# Substitutions in a nanobody against ribosomal RNA methyltransferase H

A tryptophan sits in a strand at this site, with helices nearby and a mixture of acidic and basic residues around it. The target is ribosomal RNA large subunit methyltransferase H from Betaproteobacteria, and the binder is a nanobody, numbered sequentially along its chain.

Target sequence: MRSLVLSLGHRPAAWIDEACKQYSSRLPKDWEIQWRELRAEPRSPSSPACQYMLREAQRIETSLQSGSFVMVALDERGSRLNSLQFAAQCGKWHEQGEQPAFVIGGADGLHPRIRDQAKLNLQLSSFTLPHGLVRVVIAEQLFRAWSILQQHPYHRA

Starting nanobody: QVQLVESVGGLVQPGDSLRLSCAASGPLSSLKVVAWFRQVPGKEREFVSHIQSDGYTDYADSVEGRFTISRDSAKRTVYLQMNTLAPEDTAAYYCAAVGSFPLRADEPKSYDSWGQGTLVTVSS

Co-folded model of the target and the binder:
């Protein structure tokens, strides 16, 4: 199962890059994570947030035209999955030859049209997480999901 | 590690077009990202464009709409079509590649294979 992680917003700190590599480098090639960083819309005090969110949604849609993706919106109001349930979902995508695209919104979150299009709206945590840390969580959870499906010792930690 | 060879650059007039090519010693299928960077003497290498193995492309703001990156897997070659060239585009252009998806495709440290560079000069 190859996956795409699509992020909007500012460049994360360098430790985020290293933390993501700690997990992504351990995945087999058929589980490779593809990273995409889209420019967030410049904010103006005179413009409403929904206008920036709509333009960002259009960039997300354009970016996903490069392939056949199952859109997974990362949404604080999304479905709650534990690690076993997430691994089971990854197993289904893997068996069906599907590639999930995990979409991380900008500072104001995702436009509703992205949440409405998504095959899955996923809540990563009941805690609010900074967007940089969300990338690390996704990388770790994808590695954990693979380890569960392979019965690899990592998942017991 | 793949060997990368850029085409000969050139001296052009403002508004002209130029196409750079980057030939790879191995199949493009082994490369997840191929990028172009440029460098003015005394400055750091600047991101220009990249193309990913699934066809996704991105551009620096300074070149978006004027430059187009493309690939030809049969010829093992990546191209940079540079239109509407301006004196600000004068630089040494470098092709770079990597066999895994980096977190940041716009940073030189993400790439492990580099061409020798080719000079493009846009006269005033």

All structures and changes in binding here are computed, not measured. Each round alters the template, meaning the best design so far, and is compared with it.

## p.Phe101Ile/p.Arg104His

What happens when two CDR3 side chains shrink? The predicted effect is strongly negative. In the template, Phe101 rests against target Glu32 and Gln34, and Arg104 against target Arg11 and Pro12. The variant cannot be placed reliably, so neither substitution can be singled out.

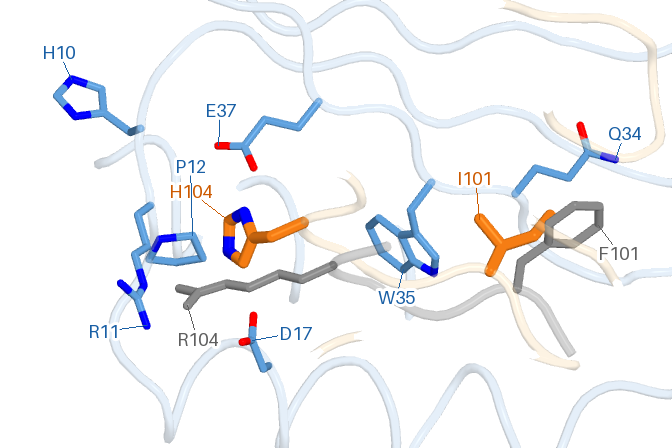
p.Phe101Ile/p.Arg104His near target Arg11, Pro12 and Gln34, with old side chains gray, new ones orange and target residues blue. Only one of the repeated predictions is pictured each time, with dashes for its possible hydrogen bonds; some don't hold up in repeat predictions, and the text doesn't count them.

## p.Gly99His/p.Arg104Asp

Does an acid at 104, with histidine at 99, help? The pair is predicted to be neutral. Asp104 turns a like-charge encounter with target Arg11 into a salt bridge, while position 99 still has no lasting contact. Target Arg39 gains binder Asp106 as a partner but loses binder Glu64. The template stays.

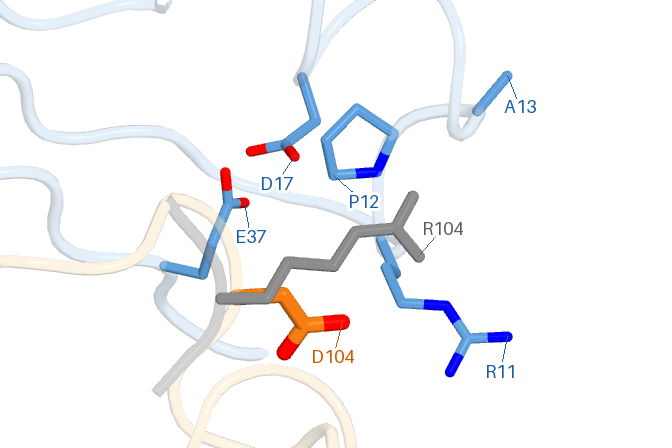
p.Arg104Asp near target Arg11, Pro12 and Asp17.

## p.Gln52Glu/p.Ser100Arg

What about adding an acid to CDR2 and a base to CDR3? This is predicted to be beneficial and becomes the template. Glu52 keeps glutamine's hydrogen bond to target Gln34 and adds a salt bridge to target Arg36, while Arg100, like serine, only grazes target Glu32.

The acid is the likelier contributor, though other contacts shift too. Binder Asp54 gains a hydrogen bond to target Ser66, the Phe101 backbone gains one to target Glu32, and binder Lys32 loses its salt bridge to that glutamate.

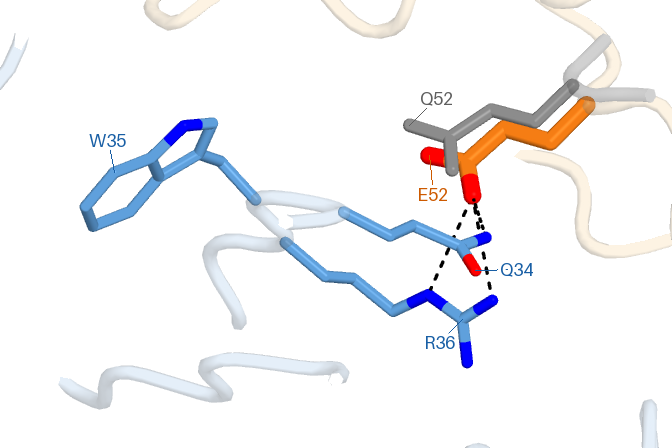
p.Gln52Glu beside target Gln34 and Arg36.

## p.Arg100Tyr/p.Phe101Leu

Can tyrosine and leucine serve at these neighboring positions? The calculation strongly disfavors them and finds no dependable binding arrangement. Arg100 has little contact to lose, so suspicion falls on removing the Phe101 ring, whose flat face covers target Glu32 and Gln34.

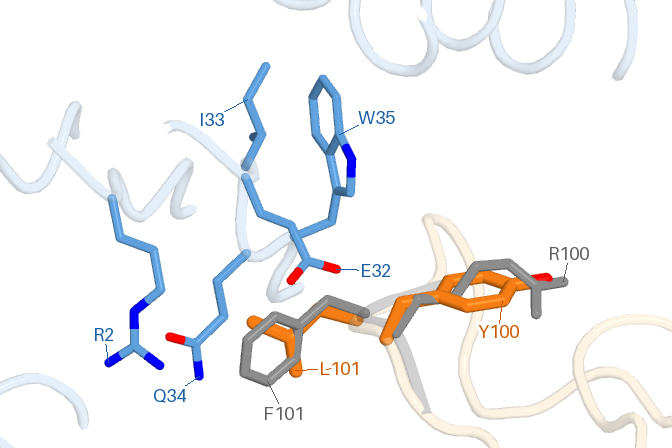
p.Arg100Tyr/p.Phe101Leu overlaid on the template's pose near target Glu32 and Gln34.

## p.Ser53Arg/p.Phe101Pro

How do arginine in CDR2 and proline in CDR3 fare? They are predicted to be deleterious. Ser53 has no regular partner, whereas Arg53 approaches target Arg2, a potential repulsion. Pro101 touches target Glu32 and Ile33, but lacks phenylalanine's contact with Gln34 and its backbone hydrogen bond. Binder Asp54 also loses its bond to Gln34, although Lys32 regains its salt bridge.

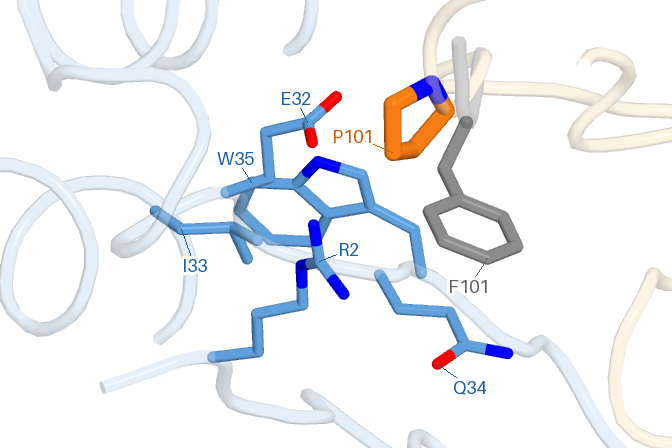
p.Phe101Pro beside target Glu32, Ile33 and Gln34.

## p.Asp54Tyr/p.Arg104Phe

Could aromatic rings replace two charges? The predicted effect is sharply negative, and the complex is too uncertain to interpret. In the template, Asp54 bonds to target Gln34, Ser66 and Arg36, and Arg104 to target Asp17 and the Pro12 backbone. Neither ring can form a salt bridge, which may account for the loss.

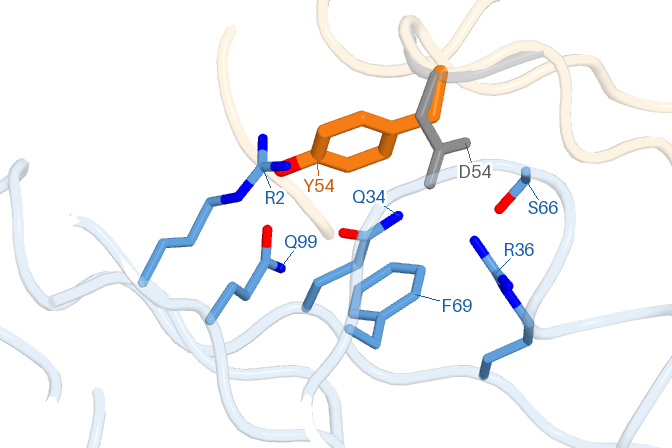
p.Asp54Tyr overlaid on the template's pose near target Gln34, Arg36 and Ser66.

## p.Lys32Gly/p.Arg104Glu

Is it useful to remove positive charges lying near target Arg2 and Arg11? This pair is predicted to be highly deleterious, leaving no credible complex. Glu104 would forfeit the salt bridge to target Asp17, but aspartate was tolerated here on an earlier template, so charge alone is a poor explanation. Glycine at 32 might instead loosen CDR1.

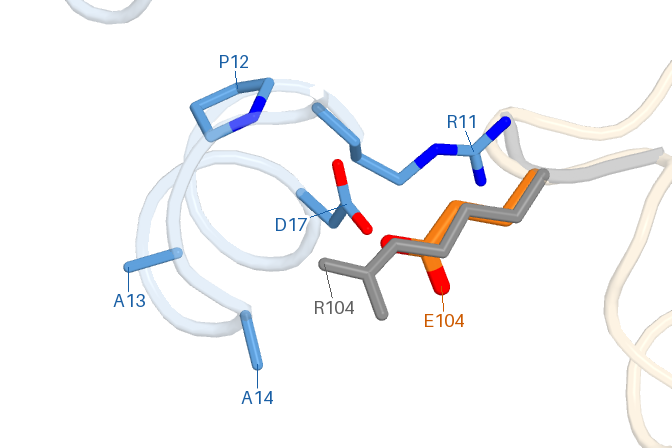
p.Arg104Glu overlaid on the template's pose near target Arg11 and Asp17.

## p.Ser53Arg/p.Tyr56Leu

What if arginine at 53 comes with leucine at 56? The calculation heavily disfavors the combination and cannot settle its position. Tyr56 lies against target Arg36, Leu38 and Ser63, a surface leucine may cover less well. Arg53 could again crowd target Arg2.

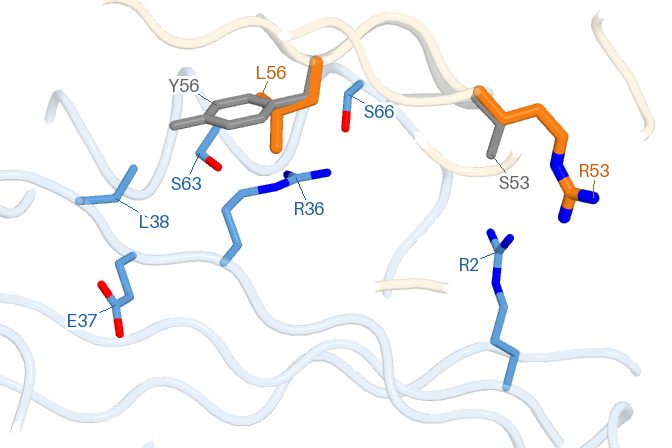
p.Ser53Arg/p.Tyr56Leu overlaid on the template's pose near target Arg2, Arg36 and Ser63.

## p.Val98Thr/p.Gly99Ser

Do two small hydroxyl side chains in CDR3 matter? Their predicted effect is positive, and both enter the template. Neither position holds a persistent target contact before or after, so contacts do not explain the gain. A steadier loop is one possibility.

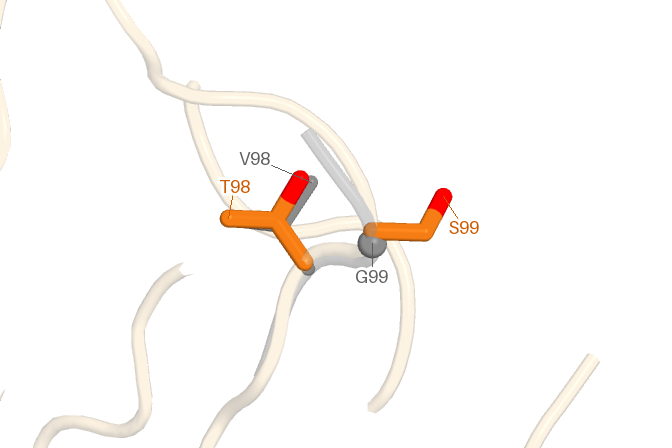
p.Val98Thr/p.Gly99Ser, with no target residue near enough to draw.

## p.Tyr56Ile/p.Tyr59Val/p.Asp106Glu

Will branched side chains in CDR2 and a longer acid in CDR3 fit? They are predicted to be severely deleterious, with no trustworthy placement. In the template, Tyr56 contacts target Arg36 and Ser63, the Tyr59 backbone bonds to target Arg39, and Asp106 pairs with target Arg11. Valine retains a backbone and glutamate a charge, which tentatively points to the ring at 56.

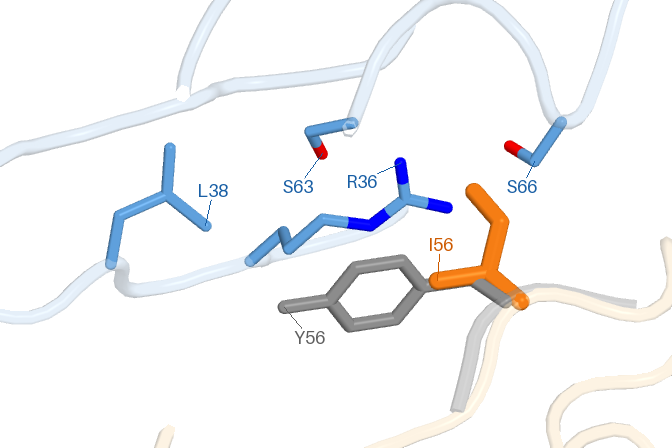
p.Tyr56Ile overlaid on the template's pose near target Arg36, Leu38 and Ser63.

## p.Leu103Val/p.Glu107Ala

What does trimming a leucine and a glutamate in CDR3 do? The calculation disfavors it. Val103 still meets target Asp17, Cys20 and Trp35 and gains a backbone hydrogen bond to Arg135, but no longer reaches Lys21. Ala107 gives up glutamate's salt bridge to target Arg11. Either loss could be responsible.

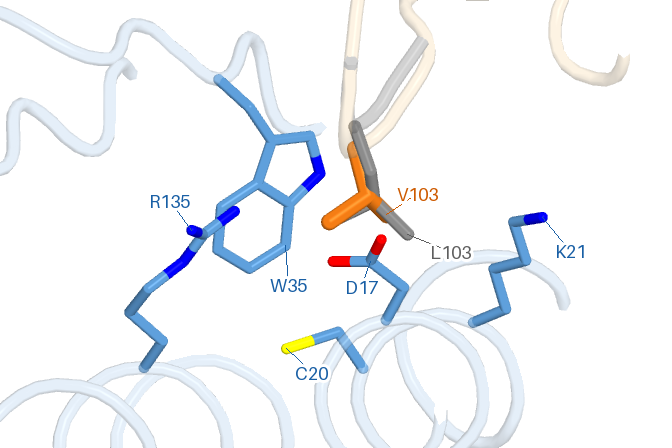
p.Leu103Val among target Asp17, Cys20, Lys21, Trp35 and Arg135.

## p.Asp54Ile/p.Tyr56Gly/p.Pro102Ile

How does the interface take two isoleucines and a glycine? The predicted effect is very negative, and no reliable complex emerges. Target Arg36 would lose both the charge of Asp54 and the ring of Tyr56. Pro102 only brushes target Trp35, but may help shape CDR3.

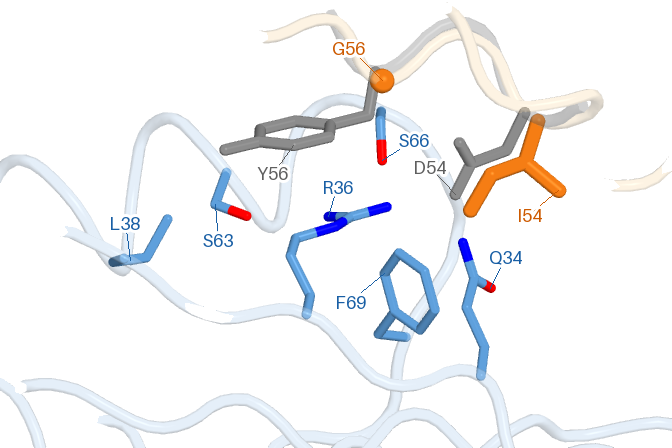
p.Asp54Ile/p.Tyr56Gly overlaid on the template's pose near target Gln34, Arg36 and Ser66.

## p.Tyr59Arg/p.Arg100Lys/p.Arg104Tyr

What follows from trading tyrosine and arginine at 59 and 104, with lysine at 100? The calculation favors the set, and all three are carried forward. Arg59 preserves the backbone bond to target Arg39, and Lys100 stays marginal to target Glu32.

The visible change is at 104, where arginine forms salt bridges with target Asp17 and Glu37 but sits near Arg11 and Arg135. Tyr104 lies against Arg11, Asp17 and Glu37 and hydrogen-bonds to Asp17 and Arg135. An uncharged polar ring plausibly suits this mixed patch, though it is not tested alone.

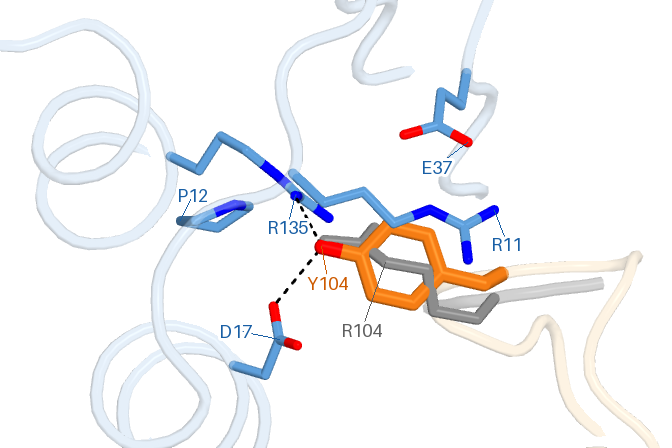
p.Arg104Tyr among target Arg11, Asp17, Glu37 and Arg135.

## p.Tyr56Lys/p.Phe101Leu/p.Pro102Leu

Can flexible side chains stand in for three rings? They are predicted to be strongly deleterious, and the model finds no convincing fit. Lysine would bring positive charge to where Tyr56 meets target Arg36. The leucines replace Phe101, which spans target Glu32 to Gln34, and the rigid Pro102 beside target Trp35.

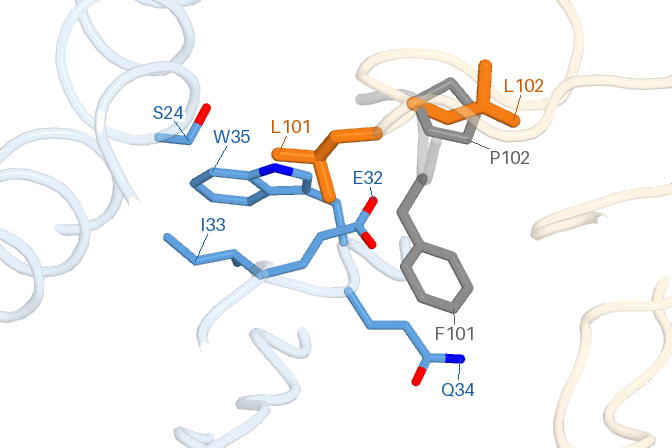
p.Phe101Leu/p.Pro102Leu overlaid on the template's pose near target Glu32, Gln34 and Trp35.

## p.Asp54Gly/p.Tyr104Phe

What if a carboxylate and a hydroxyl are removed together? The calculation disfavors this by a wide margin, leaving the interface unresolved. Glycine cannot make Asp54's side-chain bonds to target Gln34, Arg36 and Ser66. Phenylalanine lacks the hydroxyl that presumably links Tyr104 to target Asp17 and Arg135.

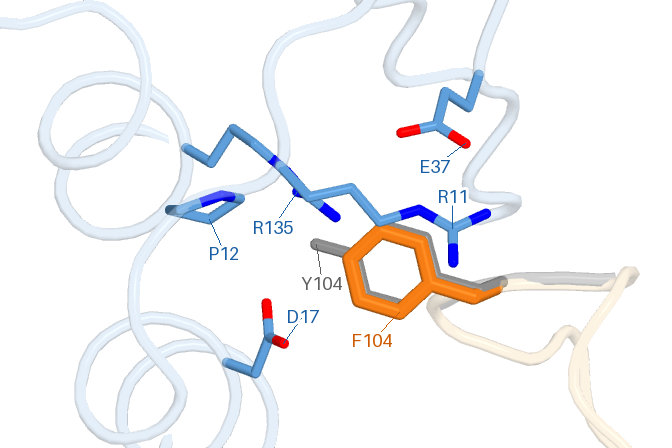
p.Tyr104Phe overlaid on the template's pose near target Asp17 and Arg135.

## p.Leu103Lys/p.Tyr104Phe

And with lysine next to that phenylalanine? The predicted effect is steeply negative, with no dependable placement. Leu103 nestles against target Asp17, Lys21 and Trp35, where lysine could meet both a like charge and a nonpolar ring. Every variant containing Phe104 fares poorly, but each carries another suspect substitution.

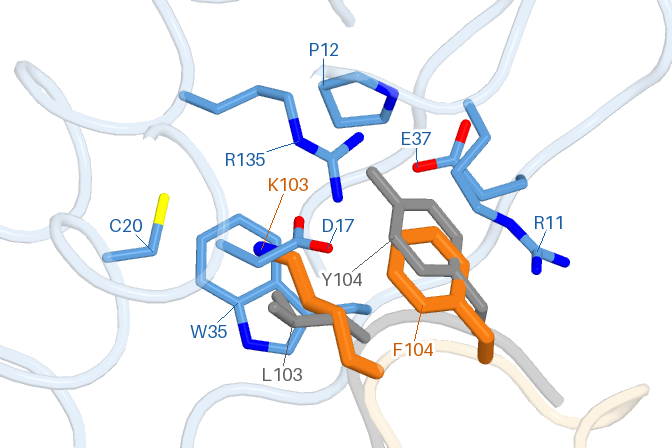
p.Leu103Lys/p.Tyr104Phe near target Asp17, Trp35 and Arg135.

## The resulting design

The best design carries p.Gln52Glu/p.Tyr59Arg/p.Val98Thr/p.Gly99Ser/p.Ser100Lys/p.Arg104Tyr. The calculation strongly favors it over the start and models its interface with confidence.

Final nanobody: QVQLVESVGGLVQPGDSLRLSCAASGPLSSLKVVAWFRQVPGKEREFVSHIESDGYTDRADSVEGRFTISRDSAKRTVYLQMNTLAPEDTAAYYCAATSKFPLYADEPKSYDSWGQGTLVTVSS

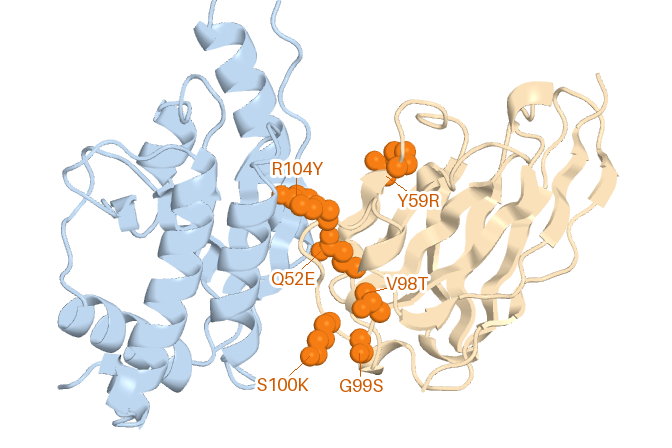
The final complex, with the target pale blue, the binder pale orange and side chains that differ from the start as orange spheres.

## What this target wants

The predictions favor acids facing the target's arginines: binder Glu52 and Asp54 at Arg36, Asp58 and framework Asp61 at Arg39, and Asp106 and Glu107 at Arg11. They favor aromatic rings at binder 56, against target Arg36 and Ser63, and at 101, along target Glu32 to Gln34. Leucine suits binder 103 beside target Trp35, and tyrosine suits 104 between target Asp17 and Arg135. Small hydroxyl residues are favored at 98 and 99, while 59 and 100 accept basic ones.

The calculation argues against removing the acid at 54 or the rings at 56 and 101, putting arginine at 53, shortening or charging 103, and using phenylalanine at 104. Because the substitutions come in groups, each preference at a single position remains an inference.